# Mutations in a nanobody directed at Campylobacter acyl carrier protein

Target, the acyl carrier protein of Campylobacter: MDNNEFEKLLAKANLGKKEFSQISNTPYQTIMNWKRIDSVPDWTKPFLENHLKVKSYEQIKEIVFKIEKP

Starting nanobody (numbered sequentially, not by an antibody scheme): EVQLVESGGGLVQPGGSLRLSCTASGMPDNYLLMGWYRQAPGNQRELAATIIPDIGLVYADSVKGRFTISRDKNTVYLQMNSLKPEDTAVYYCHLFVRESYWDTVHYWGQGTQVTVSS

Backbone model:
Amino acid sequence: MDNNEFEKLLAKANLGKKEFSQISNTPYQTIMNWKRIDSVPDWTKPFLENHLKVKSYEQIKEIVFKIEKP
Amino acid sequence: EVQLVESGGGLVQPGGSLRLSCTASGMPDNYLLMGWYRQAPGNQRELAATIIPDIGLVYADSVKGRFTISRDKNTVYLQMNSLKPEDTAVYYCHLFVRESYWDTVHYWGQGTQVTVSS
């Protein structure tokens, strides 16, 4: 995908490139190079989508099943 | 803007039935939970029934076999059968949405009173 599409995906999630670097364990300098060459690896979209799904399922589980009791 | 409007509450005798409806406007395509909570006087609000999209339905143990949750587009229903005095509560429509990486939001209706009394 191109860098513009990648930036739209991050903006929709209200997520910056520094935070994406942290959650994906990808060096920030590598992410900035994607902008320079206008080419972003295709794994970045399914990574973000699946990361958000897992995060959401953990929150659902806490609401529905009460994993820890006070 | 998300808005939830409930209807169908009322006074019913033990053993009776009611059907609650909730219509959502402004509902996002990828909500996380949609369902019903209830709150009896002096108690905390508790889950009664909810839908987890693509996964299934969840019921509180106290209502299993008596309540059935269903959805048709942006409307969720709660069919309540074999009602007991313990089911007396305000029933709230509930929508849970991920709005960003950082933020999830609970949306609530205004509530509809269900009273089960002789």
């Amino acid at each position: 995908m191109d860098n513009n599409e990648f930036e739209k995906l991050l903006a929709k999630a209200n997520l910056g490139k520094k935070e994406f670097s942290q959650i994906s364990n990808t060096p920030y300098q590598t992410i900035m190079n994607w902008k320079r060459i206008d080419s972003v690896p295709d794994w970045t979209k399914p990574f973000l989508e699946n990361h958000l799904k897992v995060k959401s399922y953990e929150q659902i589980k806490e609401i529905v099943f009460k994993i820890e009791k006070p | 803007e998300v808005q939830l409007v409930e209807s169908g509450g009322g006074l019913v005798q033990p053993g009776g039935s009611l059907r609650l409806s909730c219509t959502a406007s402004g509902m996002p395509d990828n909500y996380l939970l949609m369902g019903w909570y209830r709150q009896a006087p002096g108690n905390q609000r508790e889950l009664a029934a909810t839908i987890i999209p693509d996964i299934g339905l969840v019921y509180a143990d106290s209502v299993k076999g008596r309540f059935t949750i269903s959805r048709d587009k942006n409307t969720v229903y709660l069919q309540m059968n074999s009602l007991k005095p313990e089911d007396t509560a305000v029933y709230y429509c509930h929508l849970f949405v991920r709005e960003s990486y950082w933020d999830t939001v609970h949306y609530w209706g205004q509530g509809t009173q269900v009273t089960v009394s002789s």

No measurements were used here; all structures and outcomes were predicted.

## CDR3 and the adjoining CDR2 surface

F96L with T104D in the binder produced far looser predicted binding than the starting sequence, the initial parent. Binder F96 had packed against target I63, while T104 had only grazed target Q59. The mutant could not be placed reliably, so loss of the ring and gain of a charge both remained possible causes.

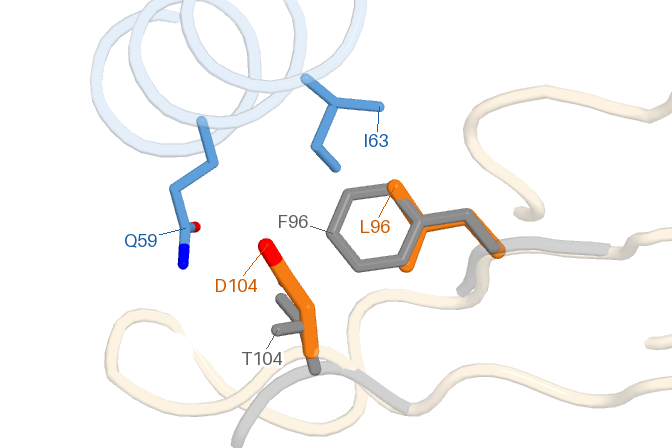
F96L and T104D overlaid on the parent pose near target Q59 and I63, with old side chains gray, new ones orange and target residues blue. Throughout, dashed lines are the polar contacts of just the one model drawn; the text counts only contacts that most of the models share.

The predicted effect of R98N with E99D was strongly unfavorable for binding. Binder R98 had rested against target L52 and K55 and hydrogen-bonded to S56 and Q59, whereas binder E99 scarcely reached target K12. No dependable complex emerged, and asparagine was plausibly too short to replace arginine, although the mutations were not separated.

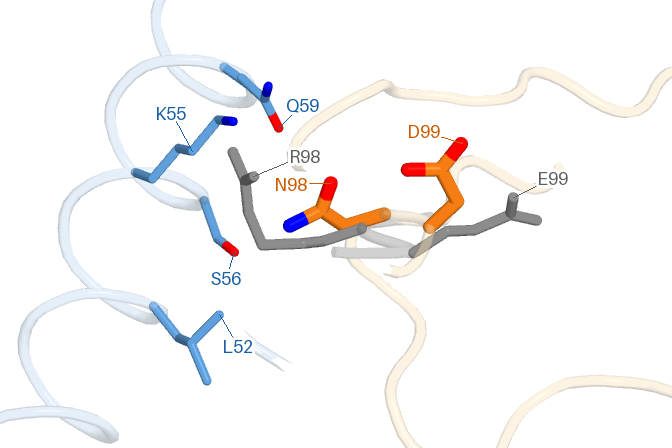
R98N and E99D with target L52, K55, S56 and Q59.

When I52V and T104V were introduced, the computed verdict was severe impairment of binding. Binder I52 in CDR2 had contacted target I60, and binder T104 lay at the fringe of target Q59. The mutant's placement was uncertain. Removing a methylene at position 52 may have loosened the packing, but T104V could also have contributed.

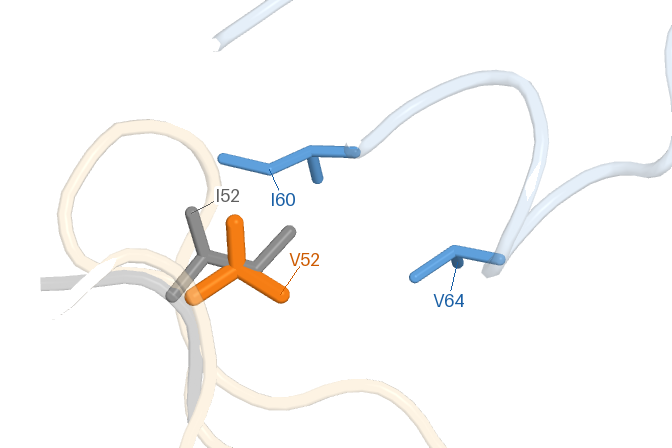
I52V overlaid on the parent pose beside target I60 and V64.

With S100N, predicted binding came out stronger than for the parent sequence. The binder's serine had only brushed target A13 and N14, where a helix gives way to a loop, and asparagine packed against both. Its longer amide side chain probably closed a gap while keeping the position polar. S100N was carried forward.

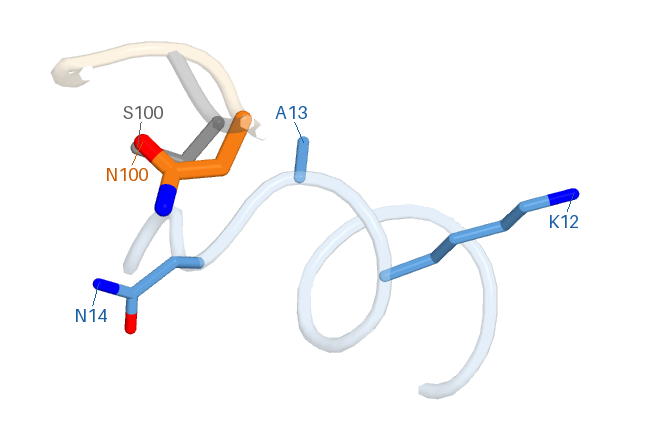
S100N with target K12, A13 and N14.

The predicted affinity conferred by R98G trailed that of the new parent sequence by a wide margin. Glycine removed the side chain that had packed against target K55 and hydrogen-bonded to S56 and Q59, and no credible pose remained. This single mutation implicated binder R98 directly, presumably through those contacts, though added loop flexibility may also have mattered.

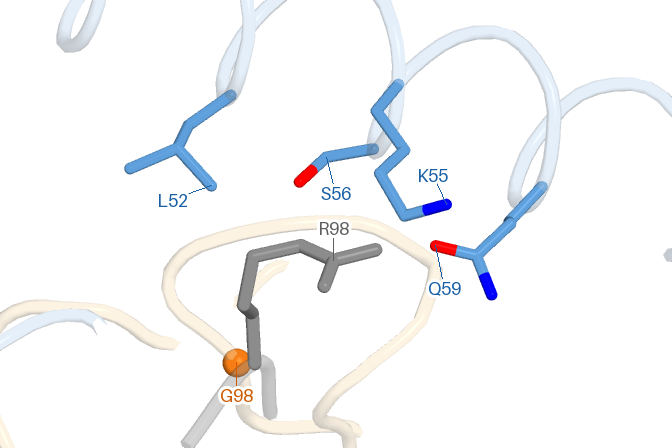
R98G overlaid on the parent pose with target L52, K55, S56 and Q59.

## The periphery of CDR1 and CDR2

N30D with P53L produced predicted binding roughly equivalent to that of the parent sequence. Neither binder position made a persistent target contact before or after mutation, which probably explained why a new charge and the loss of a proline were tolerated. The pair was not retained.

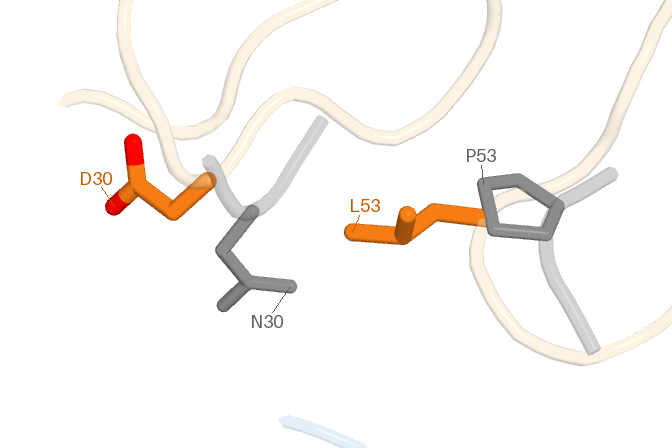
N30D and P53L, with no target residue near enough to be drawn.

## Packing positions across the CDRs

The computed effect of L33F with Y101D was highly unfavorable for binding. Binder L33 had contacted target I60 and I63. Binder Y101 had nestled among target A13, L15, I23, H51, L52 and K55, forming a hydrogen bond to H51 and a backbone-to-backbone one with A13. The mutant had no well-defined binding mode. A short, charged aspartate seemed ill suited to this largely nonpolar site, but crowding by phenylalanine could not be excluded.

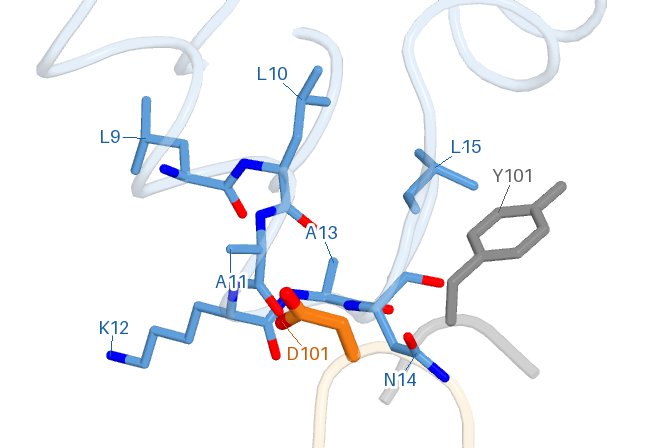
Y101D overlaid on the parent pose beside target L9 through L15.

When L32M and V58W were introduced, the verdict was an improvement in predicted binding. Binder M32 kept leucine's contacts with target S56 and I60. Binder V58 had packed against target V64 alone in the parent sequence, whereas W58 reached target F65 as well. The broad indole may have covered this hydrophobic helix surface better, but neither mutation was tested alone. Both joined S100N in the parent sequence.

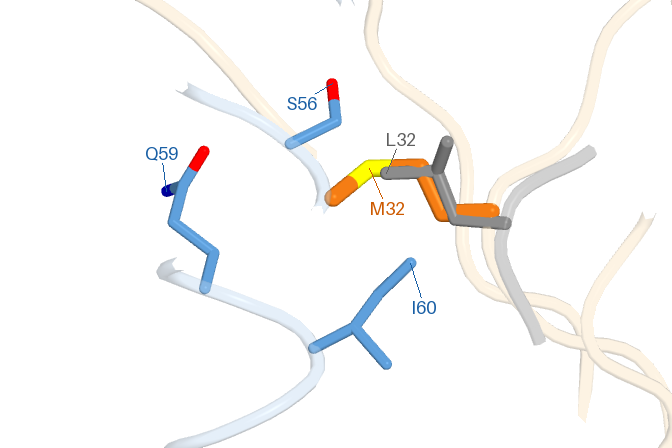
L32M with target S56, Q59 and I60.

With the reversion N100S, modelled binding came out much weaker than for this parent sequence. Serine kept the contact with target N14 but lost that with A13. Binder Y101 also stopped packing against target A13, and binder W102 against target N14. Asparagine therefore appeared to help seat its aromatic neighbors as well as making contacts of its own.

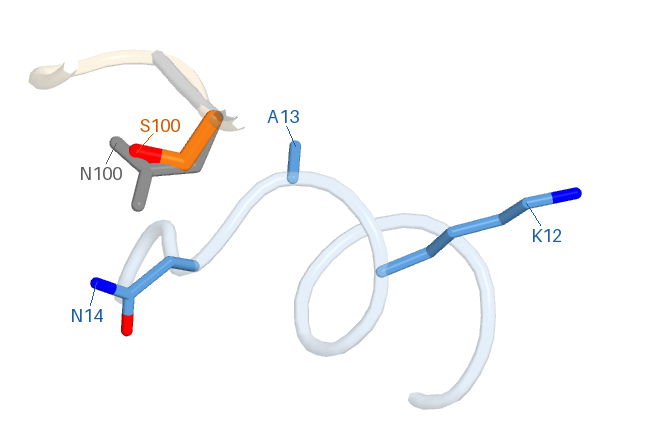
N100S with target K12, A13 and N14.

## Contacts along the target helix from K55 to F65

The predicted affinity conferred by W58Y approximately equalled that of the parent sequence. Tyrosine preserved the packing against target V64 but gave up F65, suggesting that the latter contact was dispensable when an aromatic ring covered V64. The binder kept W58.

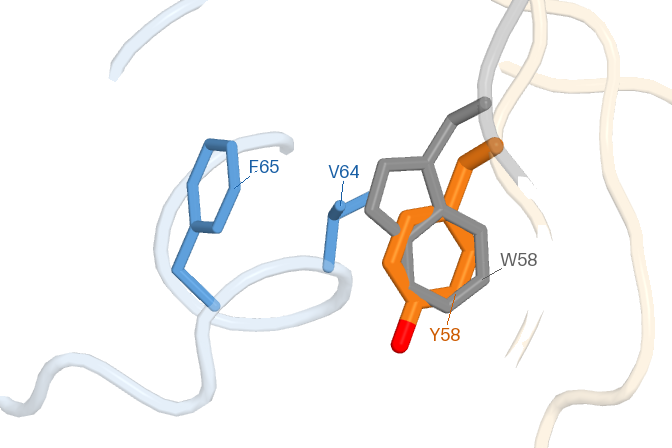
W58Y with target V64 and F65.

T50E with R98Y produced much looser computed binding than the parent sequence. Binder T50 had made only marginal contact with target V64, while binder R98 had engaged target K55, S56 and Q59. No trustworthy pose was obtained. Glutamate may have brought charge too close to a nonpolar surface, and tyrosine was unlikely to reproduce the hydrogen bonds of a guanidinium group.

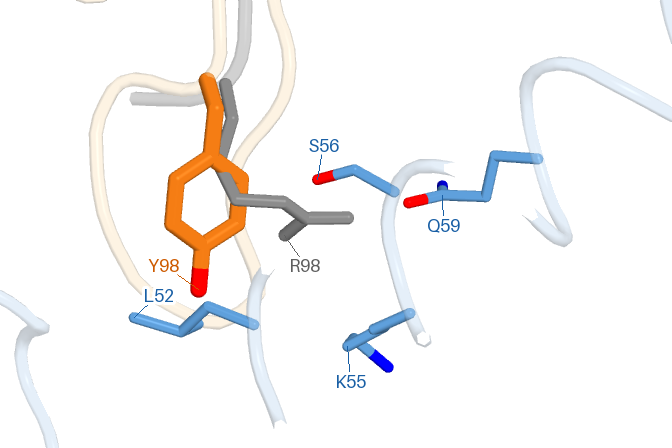
R98Y overlaid on the parent pose with target L52, K55, S56 and Q59.

The predicted effect of T50Y alone was strongly unfavorable for binding. The binder's threonine had hardly touched target V64, yet its replacement left the complex poorly defined. Lost contact offered little explanation; the position may simply have lacked room for a large side chain.

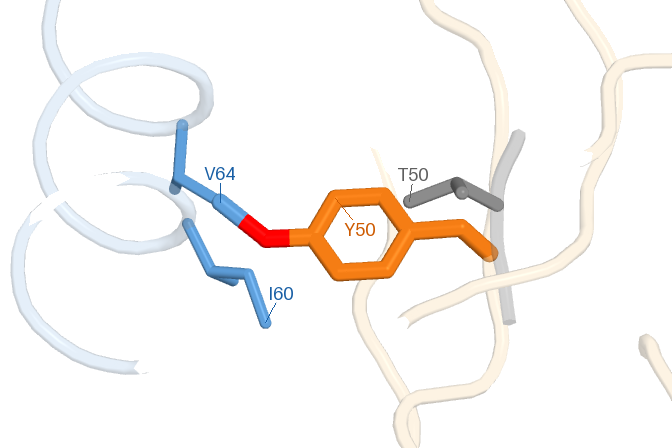
T50Y with target I60 and V64.

When I52L and F96Y were introduced, modelled binding was severely impaired. Binder I52 and F96 had packed against target I60 and I63, respectively, and the mutant could not be positioned with confidence. Both mutations were conservative, one shifting a branch point and the other adding a hydroxyl, so at least one site appeared to demand a close match in shape or polarity.

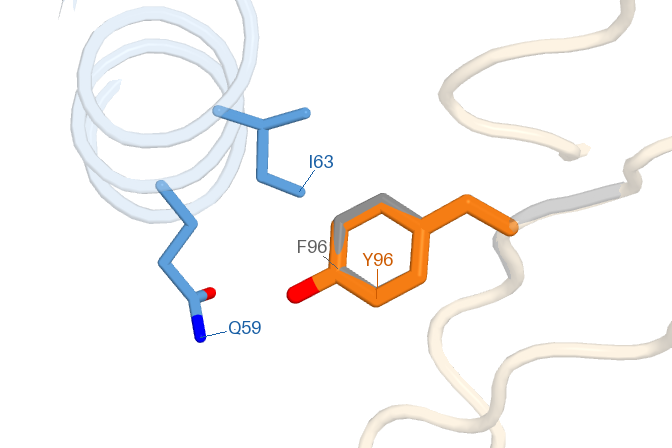
F96Y overlaid on the parent pose near target Q59 and I63.

With F96L alone, predicted binding came out far weaker than for the parent sequence. Leucine still packed against target I63, so the contacts did not explain the loss. The larger, flat phenyl ring may have filled the space better or supported the base of CDR3.

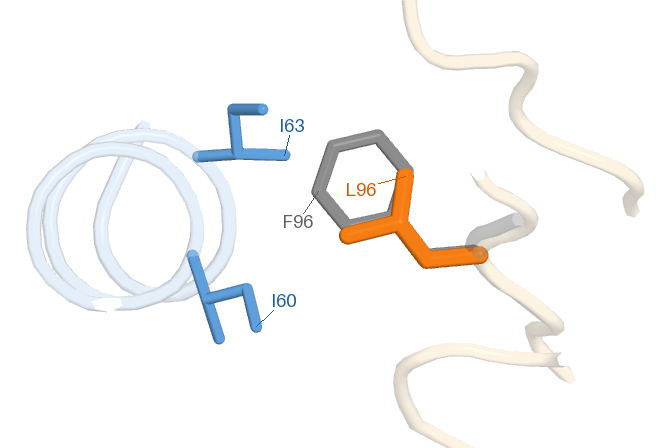
F96L near target I60 and I63, with the parent binder overlaid on the mutant pose.

The computed affinity conferred by D54F with R98K fell far behind that of the parent sequence. Binder D54 had only skirted target Y57, whereas binder R98 had packed against target K55 and bonded to S56 and Q59. The mutant gave no reliable pose. Lysine retained the charge but lacked arginine's spread of hydrogen-bond donors, a plausible cause that could not be separated from D54F.

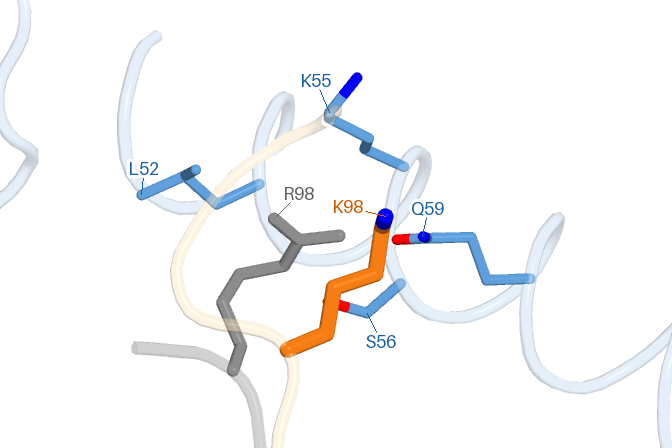
R98K overlaid on the parent pose with target L52, K55, S56 and Q59.

W58I with N100G produced far looser predicted binding than the parent sequence. Binder W58 had covered target V64 and F65, and binder N100 had lain against target A13 and N14. The mutant's contacts could not be established. Losing asparagine had already been costly in N100S, but removal of the aromatic ring may have added to the damage.

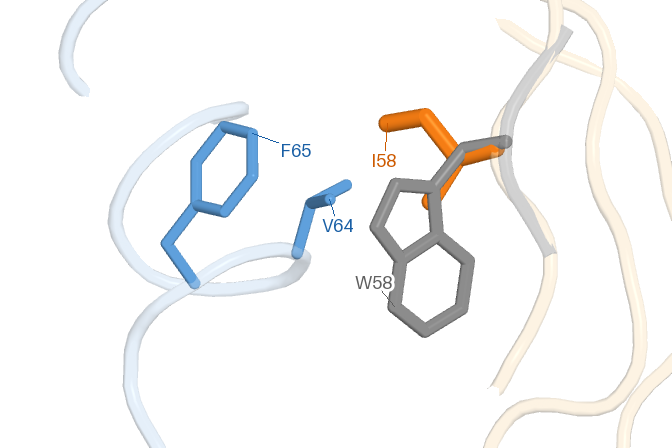
W58I overlaid on the parent pose beside target V64 and F65.

## The interface as a whole

The best design carried L32M, V58W and S100N. It was predicted to bind better than the starting nanobody, and its interface was modelled with moderate confidence.

Final sequence: EVQLVESGGGLVQPGGSLRLSCTASGMPDNYMLMGWYRQAPGNQRELAATIIPDIGLWYADSVKGRFTISRDKNTVYLQMNSLKPEDTAVYYCHLFVRENYWDTVHYWGQGTQVTVSS

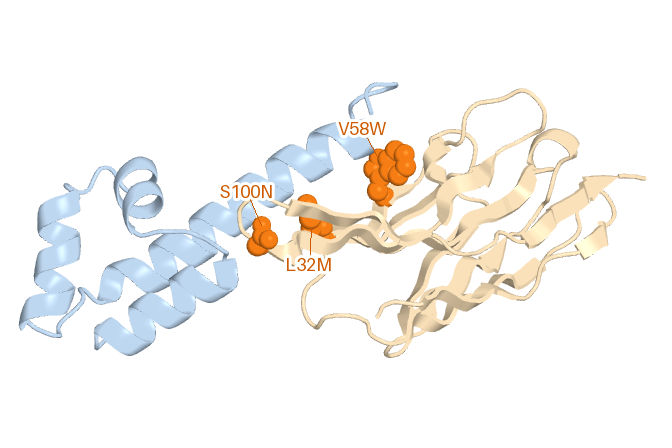
The final complex, with the target pale blue, the binder pale orange and side chains differing from the start as orange spheres.

The predictions favored a CDR3 with phenylalanine at 96 against target I63, arginine at 98 bonding to target S56 and Q59, and asparagine at 100 against target A13 and N14. Beside these, binder Y101 occupied a largely nonpolar site and binder W102 met target N14, L15 and E19, although the former was mutated only in a pair and the latter never.

Along the target helix bearing Y57, I60, I63, V64 and F65, the favored binder surface was hydrophobic: M32, L33, framework L47, I52, I55 and either tryptophan or tyrosine at 58. The predictions argued against replacing binder R98, shortening N100, exchanging F96 for leucine or putting bulk at T50. On the weaker evidence of paired mutations, they also discouraged acidic residues beside the target's nonpolar patches and even conservative changes to binder I52.